# Reworking a minibinder against ribonuclease VapC, one mutant at a time

Target, ribonuclease VapC from Bacteria: MILLDSDVVIDLLREYPPAVAWLNTLGEEEEIALPGFVVMELVQGCRNKEEQQHLCRAIIPYGVVWLTPDDCDRALEVFLKYRLSHGAGLLDVLIAQTAIALGVPLYTFNQKHYRFMKGLQTVQPYTRL

Starting binder, a minibinder and the first reference: SKAKIIRFKSKKLRKVMYALVYWLSDLEKVEDDEEFESRMKKLKEFASKQIKELEEEEEDEEDEEEIELFLEVFKSLVKMIKIVRKK

Predicted starting complex, target first:
Amino acid sequence: MILLDSDVVIDLLREYPPAVAWLNTLGEEEEIALPGFVVMELVQGCRNKEEQQHLCRAIIPYGVVWLTPDDCDRALEVFLKYRLSHGAGLLDVLIAQTAIALGVPLYTFNQKHYRFMKGLQTVQPYTRL
Amino acid sequence: SKAKIIRFKSKKLRKVMYALVYWLSDLEKVEDDEEFESRMKKLKEFASKQIKELEEEEEDEEDEEEIELFLEVFKSLVKMIKIVRKK
């Protein structure tokens, strides 16, 4: 299983050719999932109801995964610890914690942004031009 | 790792979860306490209604377990949004 961050999902939704090509390199057995918090972040970026409906339909083919209550509490503790010192966002911490809790890589272009998250493995899936 | 993947098998429950996620993400931005509590009350009423309808339609133990997981996730998200908006 691999998890996608919002930036990778946006590229796929726009049919950006490197993202589509990368997706086609994955084996059929590779499970691709979205943290529920990525869905929340994408919805916050929508400007109207039509964009939200389009987004919600487009993400249905991906598995959406949610943290257990105990892991959500753990993520909140990390957020409160690093919010002021590192400018960490709550959704970013929750996204990272989902990958850490599952023991799977998070695919993102924001590897530097996540480096304070101990135990997180990040992967850049393709080169943006 | 020990975290469980929570996936909702019911298409109706998935759609309800996405709607609740949208409302919760919007509630984080609400600074006025009275407006926040009013919207939170409406959200909880919507969620309760949807769960009641699902419970009346579901007949096996796996569906009941799925609804219970949904309620626990929803409660955790509500708790988080209440804490974060004050920070």
């Amino acid at each position: 299983m691999i998890l996608l961050d919002s930036d990778v999902v946006i590229d796929l939704l726009r049919e950006y050719p490197p993202a589509v090509a990368w997706l086609n390199t994955l084996g059929e057995e590779e499970e691709i999932a979205l943290p529920g918090f990525v869905v929340m972040e994408l919805v916050q970026g929508c400007r109207n109801k039509e964009e939200q409906q389009h987004l919600c339909r487009a993400i249905i083919p991906y598995g959406v995964v949610w943290l257990t209550p105990d892991d959500c509490d753990r993520a909140l503790e990390v957020f409160l610890k690093y919010r002021l010192s590192h400018g960490a966002g709550l959704l970013d911490v929750l996204i990272a914690q989902t990958a850490i809790a599952l023991g799977v890589p998070l695919y993102t272009f924001n590897q530097k942004h996540y480096r304070f998250m101990k135990g997180l493995q990040t992967v850049q899936p393709y080169t943006r031009l | 790792s020990k975290a469980k993947i929570i996936r909702f098998k019911s298409k109706k429950l998935r759609k309800v979860m996405y709607a609740l996620v949208y409302w919760l993400s919007d509630l984080e931005k609400v600074e006025d306490d009275e407006e926040f509590e009013s919207r939170m009350k409406k959200l909880k009423e919507f969620a309760s209604k949807q769960i009641k309808e699902l419970e009346e339609e579901e007949e096996d133990e796996e569906d009941e377990e799925e609804i219970e997981l949904f309620l626990e996730v929803f409660k955790s998200l509500v708790k988080m949004i209440k804490i974060v908006r004050k920070k």

Every structure, contact and verdict below is a structure prediction model's opinion of the interface, not something measured in a laboratory.

## Glycine in place of Met17

Met17 sits in the binder's first helix. The reference had no placement on the target that could be trusted, so no contact could be assigned to this methionine. The replacement removed its whole side chain.

The mutant was a poorer predicted binder, and the reference stayed as it was. Glycine gave no trustworthy placement either, so the contacts cannot explain the loss. One possibility is that a flexible, greasy side chain was useful here and glycine had nothing to offer instead.

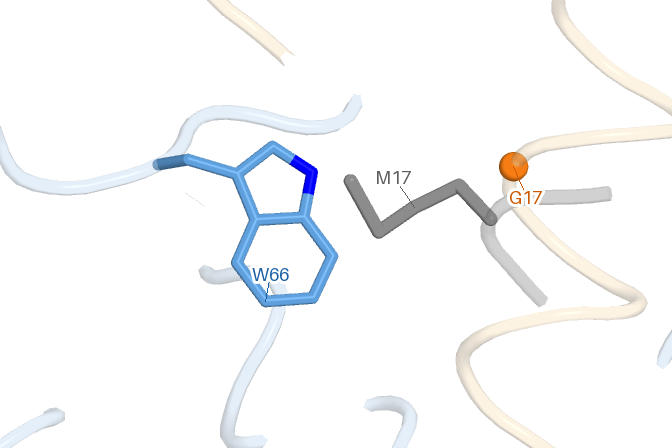
Close-up of glycine in place of the binder's Met17, with the old side chain in gray, the new one in orange and the target's Trp66 in blue. The close-ups each come from a single predicted structure, whose polar contacts are dashed; some don't hold up in repeat predictions, and the text doesn't count them.

## Lysine in place of Met80

Met80 lies in the binder's third helix. It too had no dependable contact in the reference. Lysine is of similar length but ends in a positive charge.

The modelled interface deteriorated, and the edit was dropped. With no reliable placement before or after, the contacts leave this result unexplained.

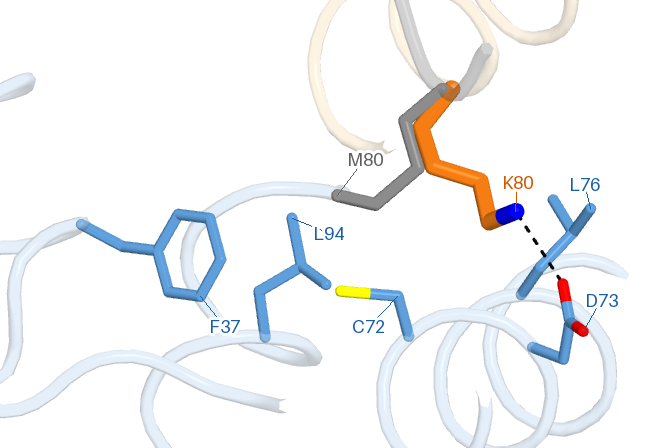
Close-up of lysine in place of the binder's Met80, with the target's Phe37, Cys72, Asp73, Leu76 and Leu94.

## Arginine in place of Ser76

Ser76 is also in the third helix, and it likewise had no contact to rely on. The replacement exchanged a small polar side chain for a long, positively charged one.

The modelled interface improved greatly, and this mutant became the reference. The binder now had a placement worth reading: Arg76 lay against the target's Pro69 and Cys72 and formed a salt bridge with the target's Asp73. The likely reason is charge, since arginine can reach and pair with an acidic residue where serine cannot.

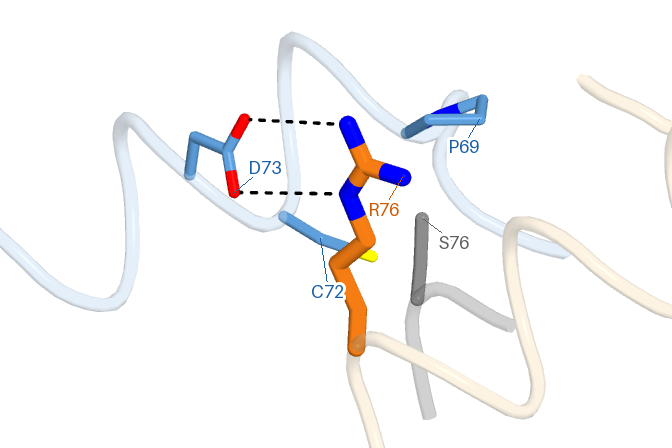
Close-up of arginine in place of the binder's Ser76, with the target's Pro69, Cys72 and Asp73.

## Valine in place of Arg7, phenylalanine in place of Leu20, alanine in place of Tyr22

Arg7, in the loop that opens the binder, formed a salt bridge with the target's Glu31 and rested against the target's Val65. In the first helix, Leu20 had no lasting contact with the target, while Tyr22 lay against the target's Val43 and Gln52.

The triple mutant was a far poorer predicted binder, and the reference was kept. No reliable placement survived. Valine carries no charge to pair with Glu31, which may have contributed, but the three replacements came together and their shares cannot be separated.

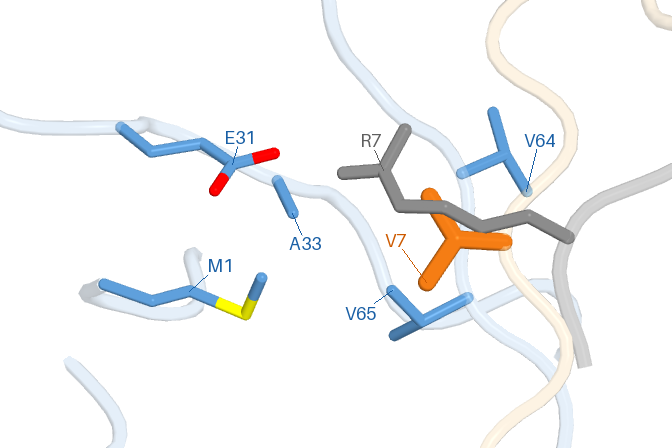
Close-up of valine in place of the binder's Arg7, with the target's Met1, Glu31, Ala33, Val64 and Val65.

## Aspartate in place of Arg14, histidine in place of Ser25

Both positions are in the first helix. Arg14 had no steady contact with the target, and Ser25 touched the target's Gln44.

The prediction showed a large gain, and the double mutant became the reference. Asp14 rested against the target's Val64 and hydrogen-bonded to its Trp66, while His25 lay against the target's Leu91. The helix also met the target differently: the binder's Tyr18 now reached Trp66, Val21 reached Phe37, and Tyr22 exchanged Val43 and Gln52 for Met40. A hydrogen bond from the binder's Glu28 to Gln44 was lost. The new polar contact at Asp14 may have helped, but neither replacement was tested alone.

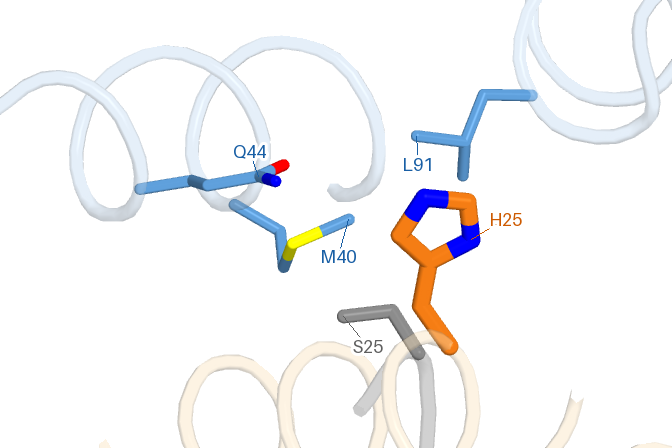
Close-up of histidine in place of the binder's Ser25, the old binder laid onto the new pose, with the target's Met40, Gln44 and Leu91.

## Arginine in place of Tyr18

Tyr18, in the first helix, lay against the target's Gly36, Val39, Val64 and Trp66, a largely nonpolar surface. The replacement put a charged side chain there.

The predicted loss was large, and Tyr18 was retained. The mutant had no dependable placement. Arginine's charge probably suited these nonpolar neighbors badly, whereas tyrosine could offer them an aromatic ring.

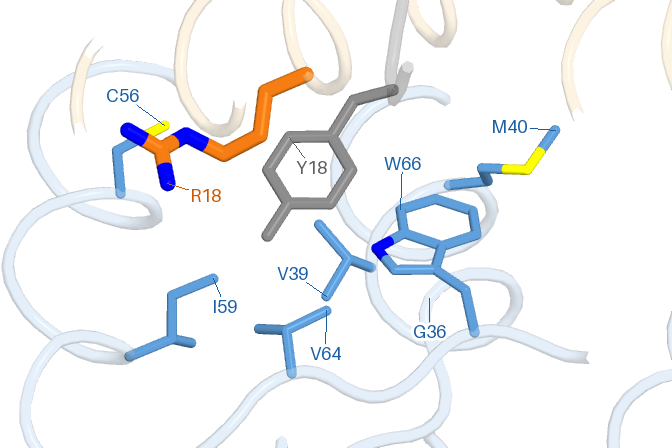
Close-up of arginine in place of the binder's Tyr18, with the target's Gly36, Val39, Met40, Cys56, Ile59, Val64 and Trp66.

## Tryptophan in place of Phe8

Phe8, in the opening loop, rested against the target's Trp66. Tryptophan is also aromatic, but bigger.

The modelled interface deteriorated greatly, so the reference did not change. Trp8 still met Trp66, and some contacts appeared elsewhere, including one between the binder's Ile6 and the target's Leu67. However, the binder's Ile5 lost Trp66, and both Asp14 and Tyr18 lost Val64. The extra bulk may have disturbed these neighbors.

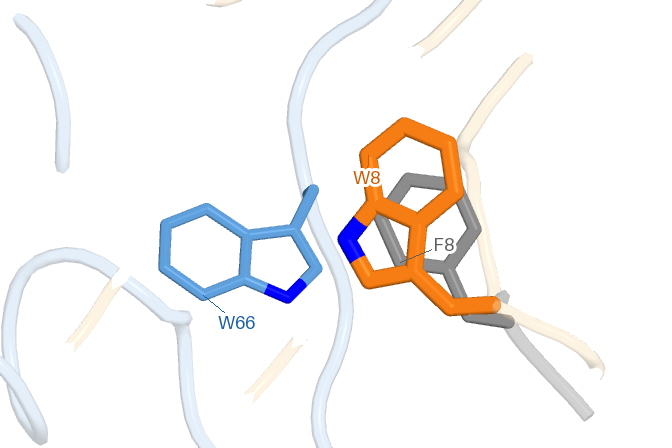
Close-up of tryptophan in place of the binder's Phe8, with the target's Trp66.

## Isoleucine in place of Lys4, valine in place of Ile5, arginine in place of Tyr18

In the opening loop, Lys4 made only passing contact with the target's Thr68, Asp71 and Ala101, while Ile5 sat against the target's Val65, Trp66 and Leu102. Tyr18 made the nonpolar contacts already described.

This mutant was a far poorer predicted binder and was set aside, with no placement to trust. Arginine at position 18 had brought a large loss on its own, so it may account for much of this one. What the changes at positions 4 and 5 did remains unclear.

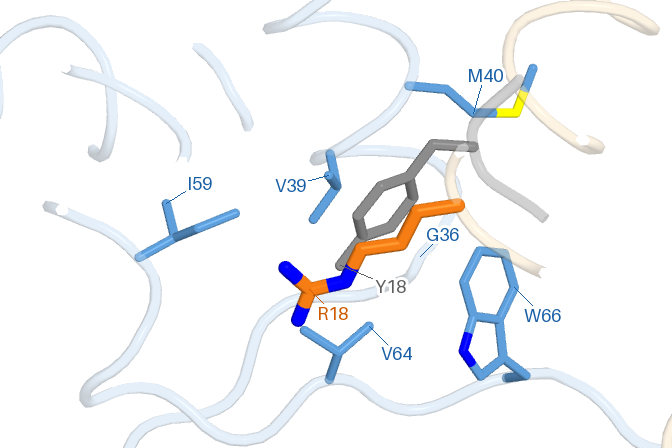
Close-up of arginine in place of the binder's Tyr18 in this triple mutant, with the target's Gly36, Val39, Met40, Ile59, Val64 and Trp66.

## Histidine in place of Arg7

In the reference, Arg7 still held its salt bridge with the target's Glu31 and its contact with Val65. Histidine is shorter and often uncharged.

A large predicted loss followed, and Arg7 stayed. His7 only grazed the target's Val64 and Val65, and the salt bridge was gone. At the far end of the binder, Lys87 also lost its contact with the target's Leu80 and a backbone hydrogen bond to the target's Arg83. The missing charge pair is the likeliest reason.

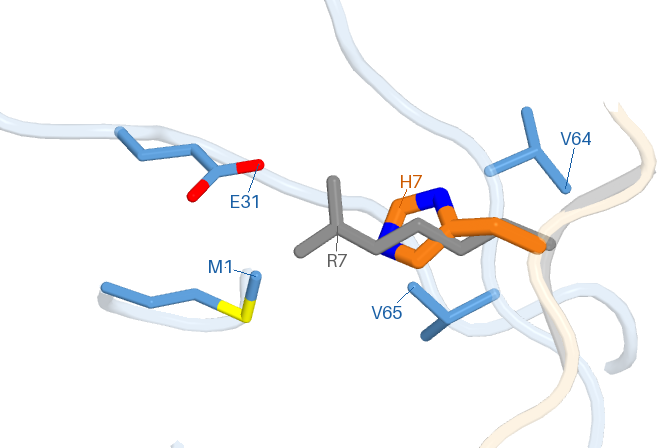
Close-up of histidine in place of the binder's Arg7, with the target's Met1, Glu31, Val64 and Val65.

## Glutamine in place of Arg7, glutamate in place of Asp14

Arg7 had the same two partners as before. Asp14 lay against the target's Val64 and hydrogen-bonded to Trp66. Glutamine is polar but neutral; glutamate keeps aspartate's charge on a longer side chain.

The modelled interface was much worse, and neither edit was carried forward. Gln7 kept Val65 but not the salt bridge, and Glu14 kept Val64 but not the hydrogen bond. The binder's His25 also lost Leu91. Losing two polar links fits the result, though the pair does not show which mattered more.

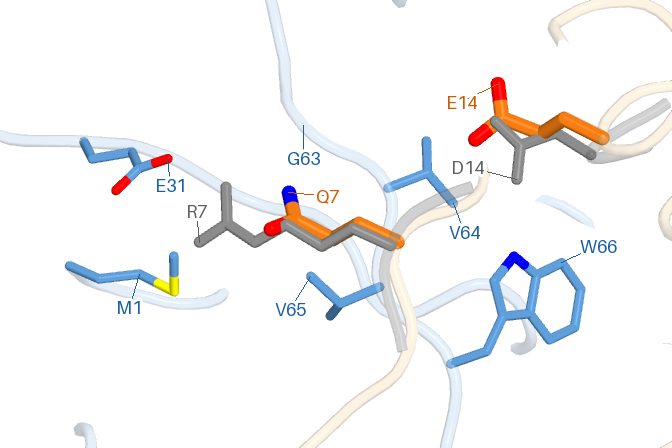
Close-up of glutamine in place of the binder's Arg7 and glutamate in place of its Asp14, with the target's Met1, Glu31, Gly63, Val64, Val65 and Trp66.

## Leucine in place of Ile5

Ile5 touched the target's Val65, Trp66 and Leu102. Leucine is equally greasy and of the same size, but branches at a different point.

Even so, the mutant was a far poorer predicted binder, and the reference held. Leu5 kept only Val65. Elsewhere the binder's Val21 lost Phe37, His25 lost Leu91 and Lys87 lost Leu80. Since size and polarity barely changed, side-chain shape is the probable cause.

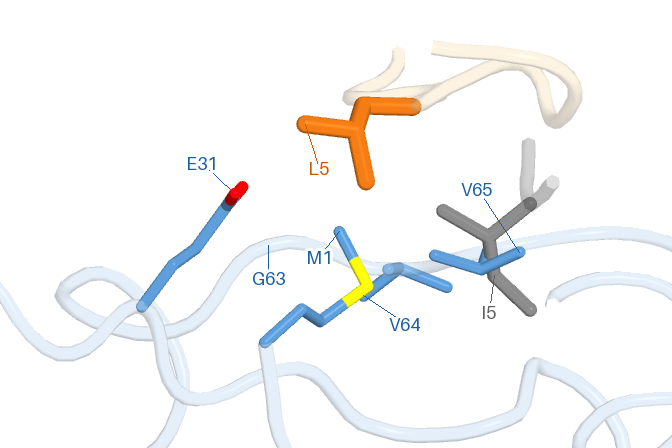
Close-up of leucine in place of the binder's Ile5, the old binder laid onto the new pose, with the target's Met1, Glu31, Gly63, Val64 and Val65.

## Phenylalanine in place of Ile83

Ile83, in the third helix, rested against the target's Leu76. Phenylalanine is larger and aromatic.

The prediction was a plain loss, and Ile83 remained. Phe83 met the target's Leu80 instead of Leu76, and the binder's Lys87 lost its backbone hydrogen bond to the target's Arg83. The bulkier ring may not have fitted beside Leu76.

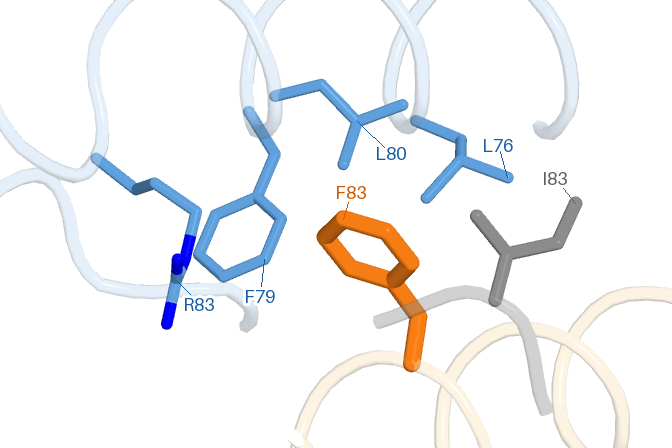
Close-up of phenylalanine in place of the binder's Ile83, with the target's Leu76, Phe79, Leu80 and Arg83.

## Valine in place of Ile5, alanine in place of Tyr22, lysine in place of Ile83

Ile5 and Ile83 had the contacts described above, and Tyr22 lay against the target's Met40 and Gln44. Two replacements trimmed side chains; the third introduced a charge.

The triple mutant was a better predicted binder and became the reference. Val5 gave up Trp66 but kept Val65 and Leu102, Ala22 kept both of its partners, and Lys83 still lay against Leu76. The binder's Lys4 gained Leu102. Smaller side chains evidently sufficed at positions 5 and 22 in this model, but the gain cannot be assigned to any one edit.

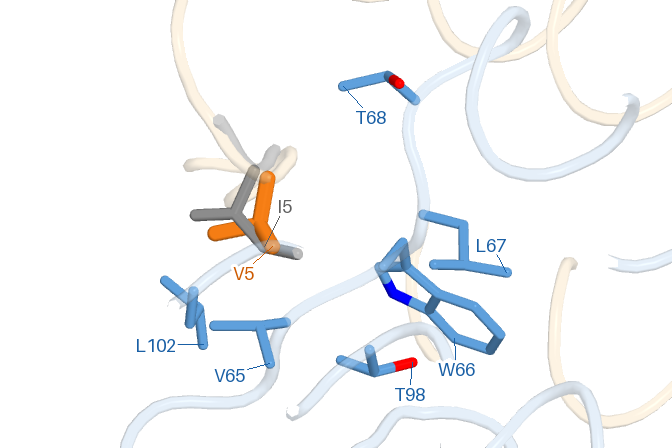
Close-up of valine in place of the binder's Ile5, with the target's Val65, Trp66, Leu67, Thr68, Thr98 and Leu102.

## Proline in place of Ala3

Ala3, near the start of the opening loop, had only a marginal contact with the target's Thr68.

The modelled interface was essentially unchanged, and the reference was kept. Pro3 had the same faint contact, which fits a position with little role at the interface.

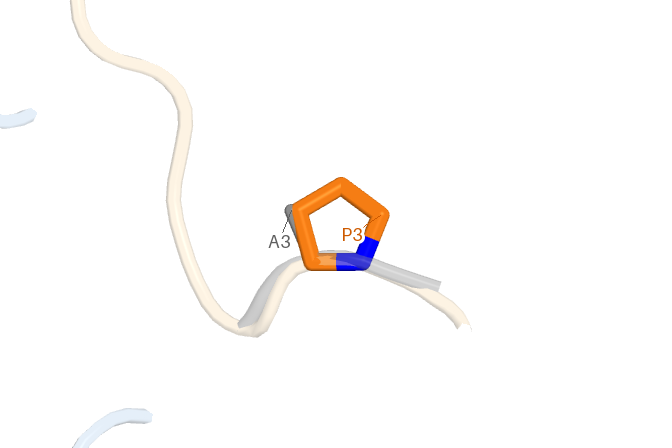
Close-up of proline in place of the binder's Ala3, with no target residue close enough to be drawn.

## Lysine in place of Ser38, glycine in place of Val84

Ser38, in the second helix, had no steady contact with the target. Val84, in the third, lay against the target's Phe79.

The mutant was about as good a predicted binder as the reference, which therefore stayed. Lys38 also found no steady partner. Gly84 lost Phe79 but made a backbone hydrogen bond to the target's Arg83, and nearby contacts shifted, with the binder's Met80 exchanging Cys72 for Ala75. These gains and losses may have offset one another.

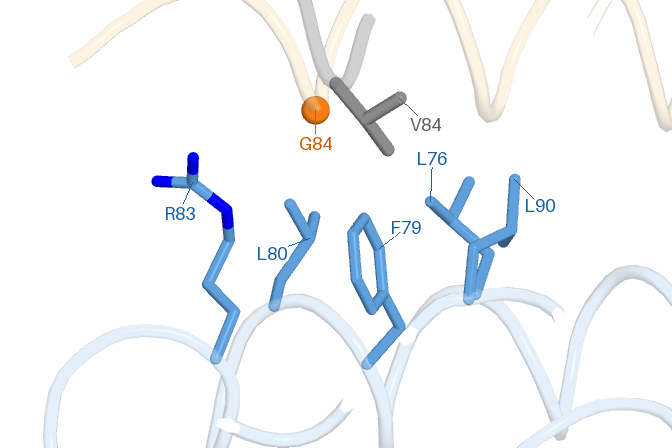
Close-up of glycine in place of the binder's Val84, with the target's Leu76, Phe79, Leu80, Arg83 and Leu90.

## Valine in place of Arg7, aspartate in place of Glu28, leucine in place of Lys44

Arg7 still paired with the target's Glu31 and touched Val65. Glu28, in the first helix, was only marginally in contact with the target's Phe79 and Leu90, and Lys44, in the second, had no steady contact.

The predicted loss was large, the placement became unreliable, and the reference stood. Removing the charge at position 7 is a plausible contributor, but the other two edits were not isolated.

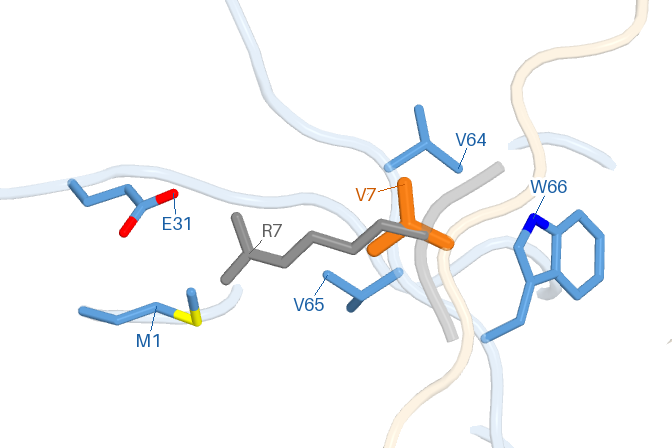
Close-up of valine in place of the binder's Arg7 in this triple mutant, with the target's Met1, Glu31, Val64, Val65 and Trp66.

## The final design

The best design was the triple mutant with Val5, Ala22 and Lys83, which also carried Arg76, Asp14 and His25 from earlier steps. It was a far better predicted binder than the starting design, with a confidently modelled interface.

Final binder: SKAKVIRFKSKKLDKVMYALVAWLHDLEKVEDDEEFESRMKKLKEFASKQIKELEEEEEDEEDEEEIELFLEVFKRLVKMIKKVRKK

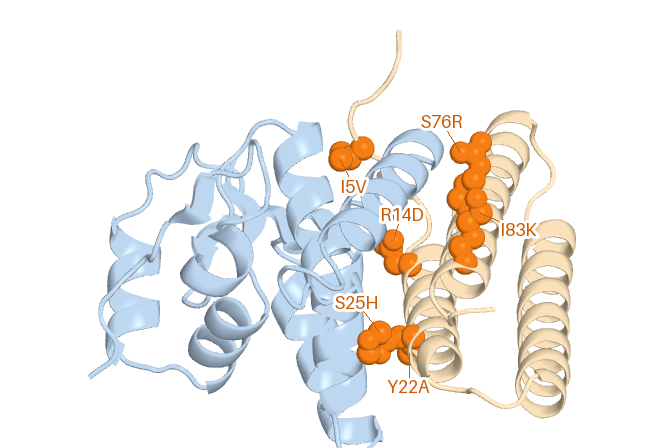
The whole final complex, with the target in pale blue, the binder in pale orange and the side chains that differ from the start as orange spheres.

## What this target wants from a binder

The predictions favor a binder that combines nonpolar contacts with a few well-placed charges. In the opening loop, position 7 wants arginine, to pair with the target's Glu31: histidine alone brought a large loss, and valine and glutamine fared no better in combinations. Position 8 favors phenylalanine against the target's Trp66, with tryptophan a poor substitute. Position 5 wants a side chain branched close to the backbone: isoleucine and valine both appeared in successful designs, while leucine did badly.

On the first helix, position 18 wants tyrosine against the target's Gly36, Val39, Met40, Val64 and Trp66, and a positive charge there is best avoided. Aspartate at position 14 and histidine at 25 are favored only as a pair, and alanine at 22 only as part of a successful trio.

On the third helix, arginine at position 76 has the clearest support, since it brought a large gain alone and pairs with the target's Asp73. Position 80 favors methionine, which in the final model lies among the target's Cys72, Leu76, Leu90 and Leu94; lysine was worse there. At position 83, phenylalanine is best avoided, while lysine is acceptable in the company it was tested in.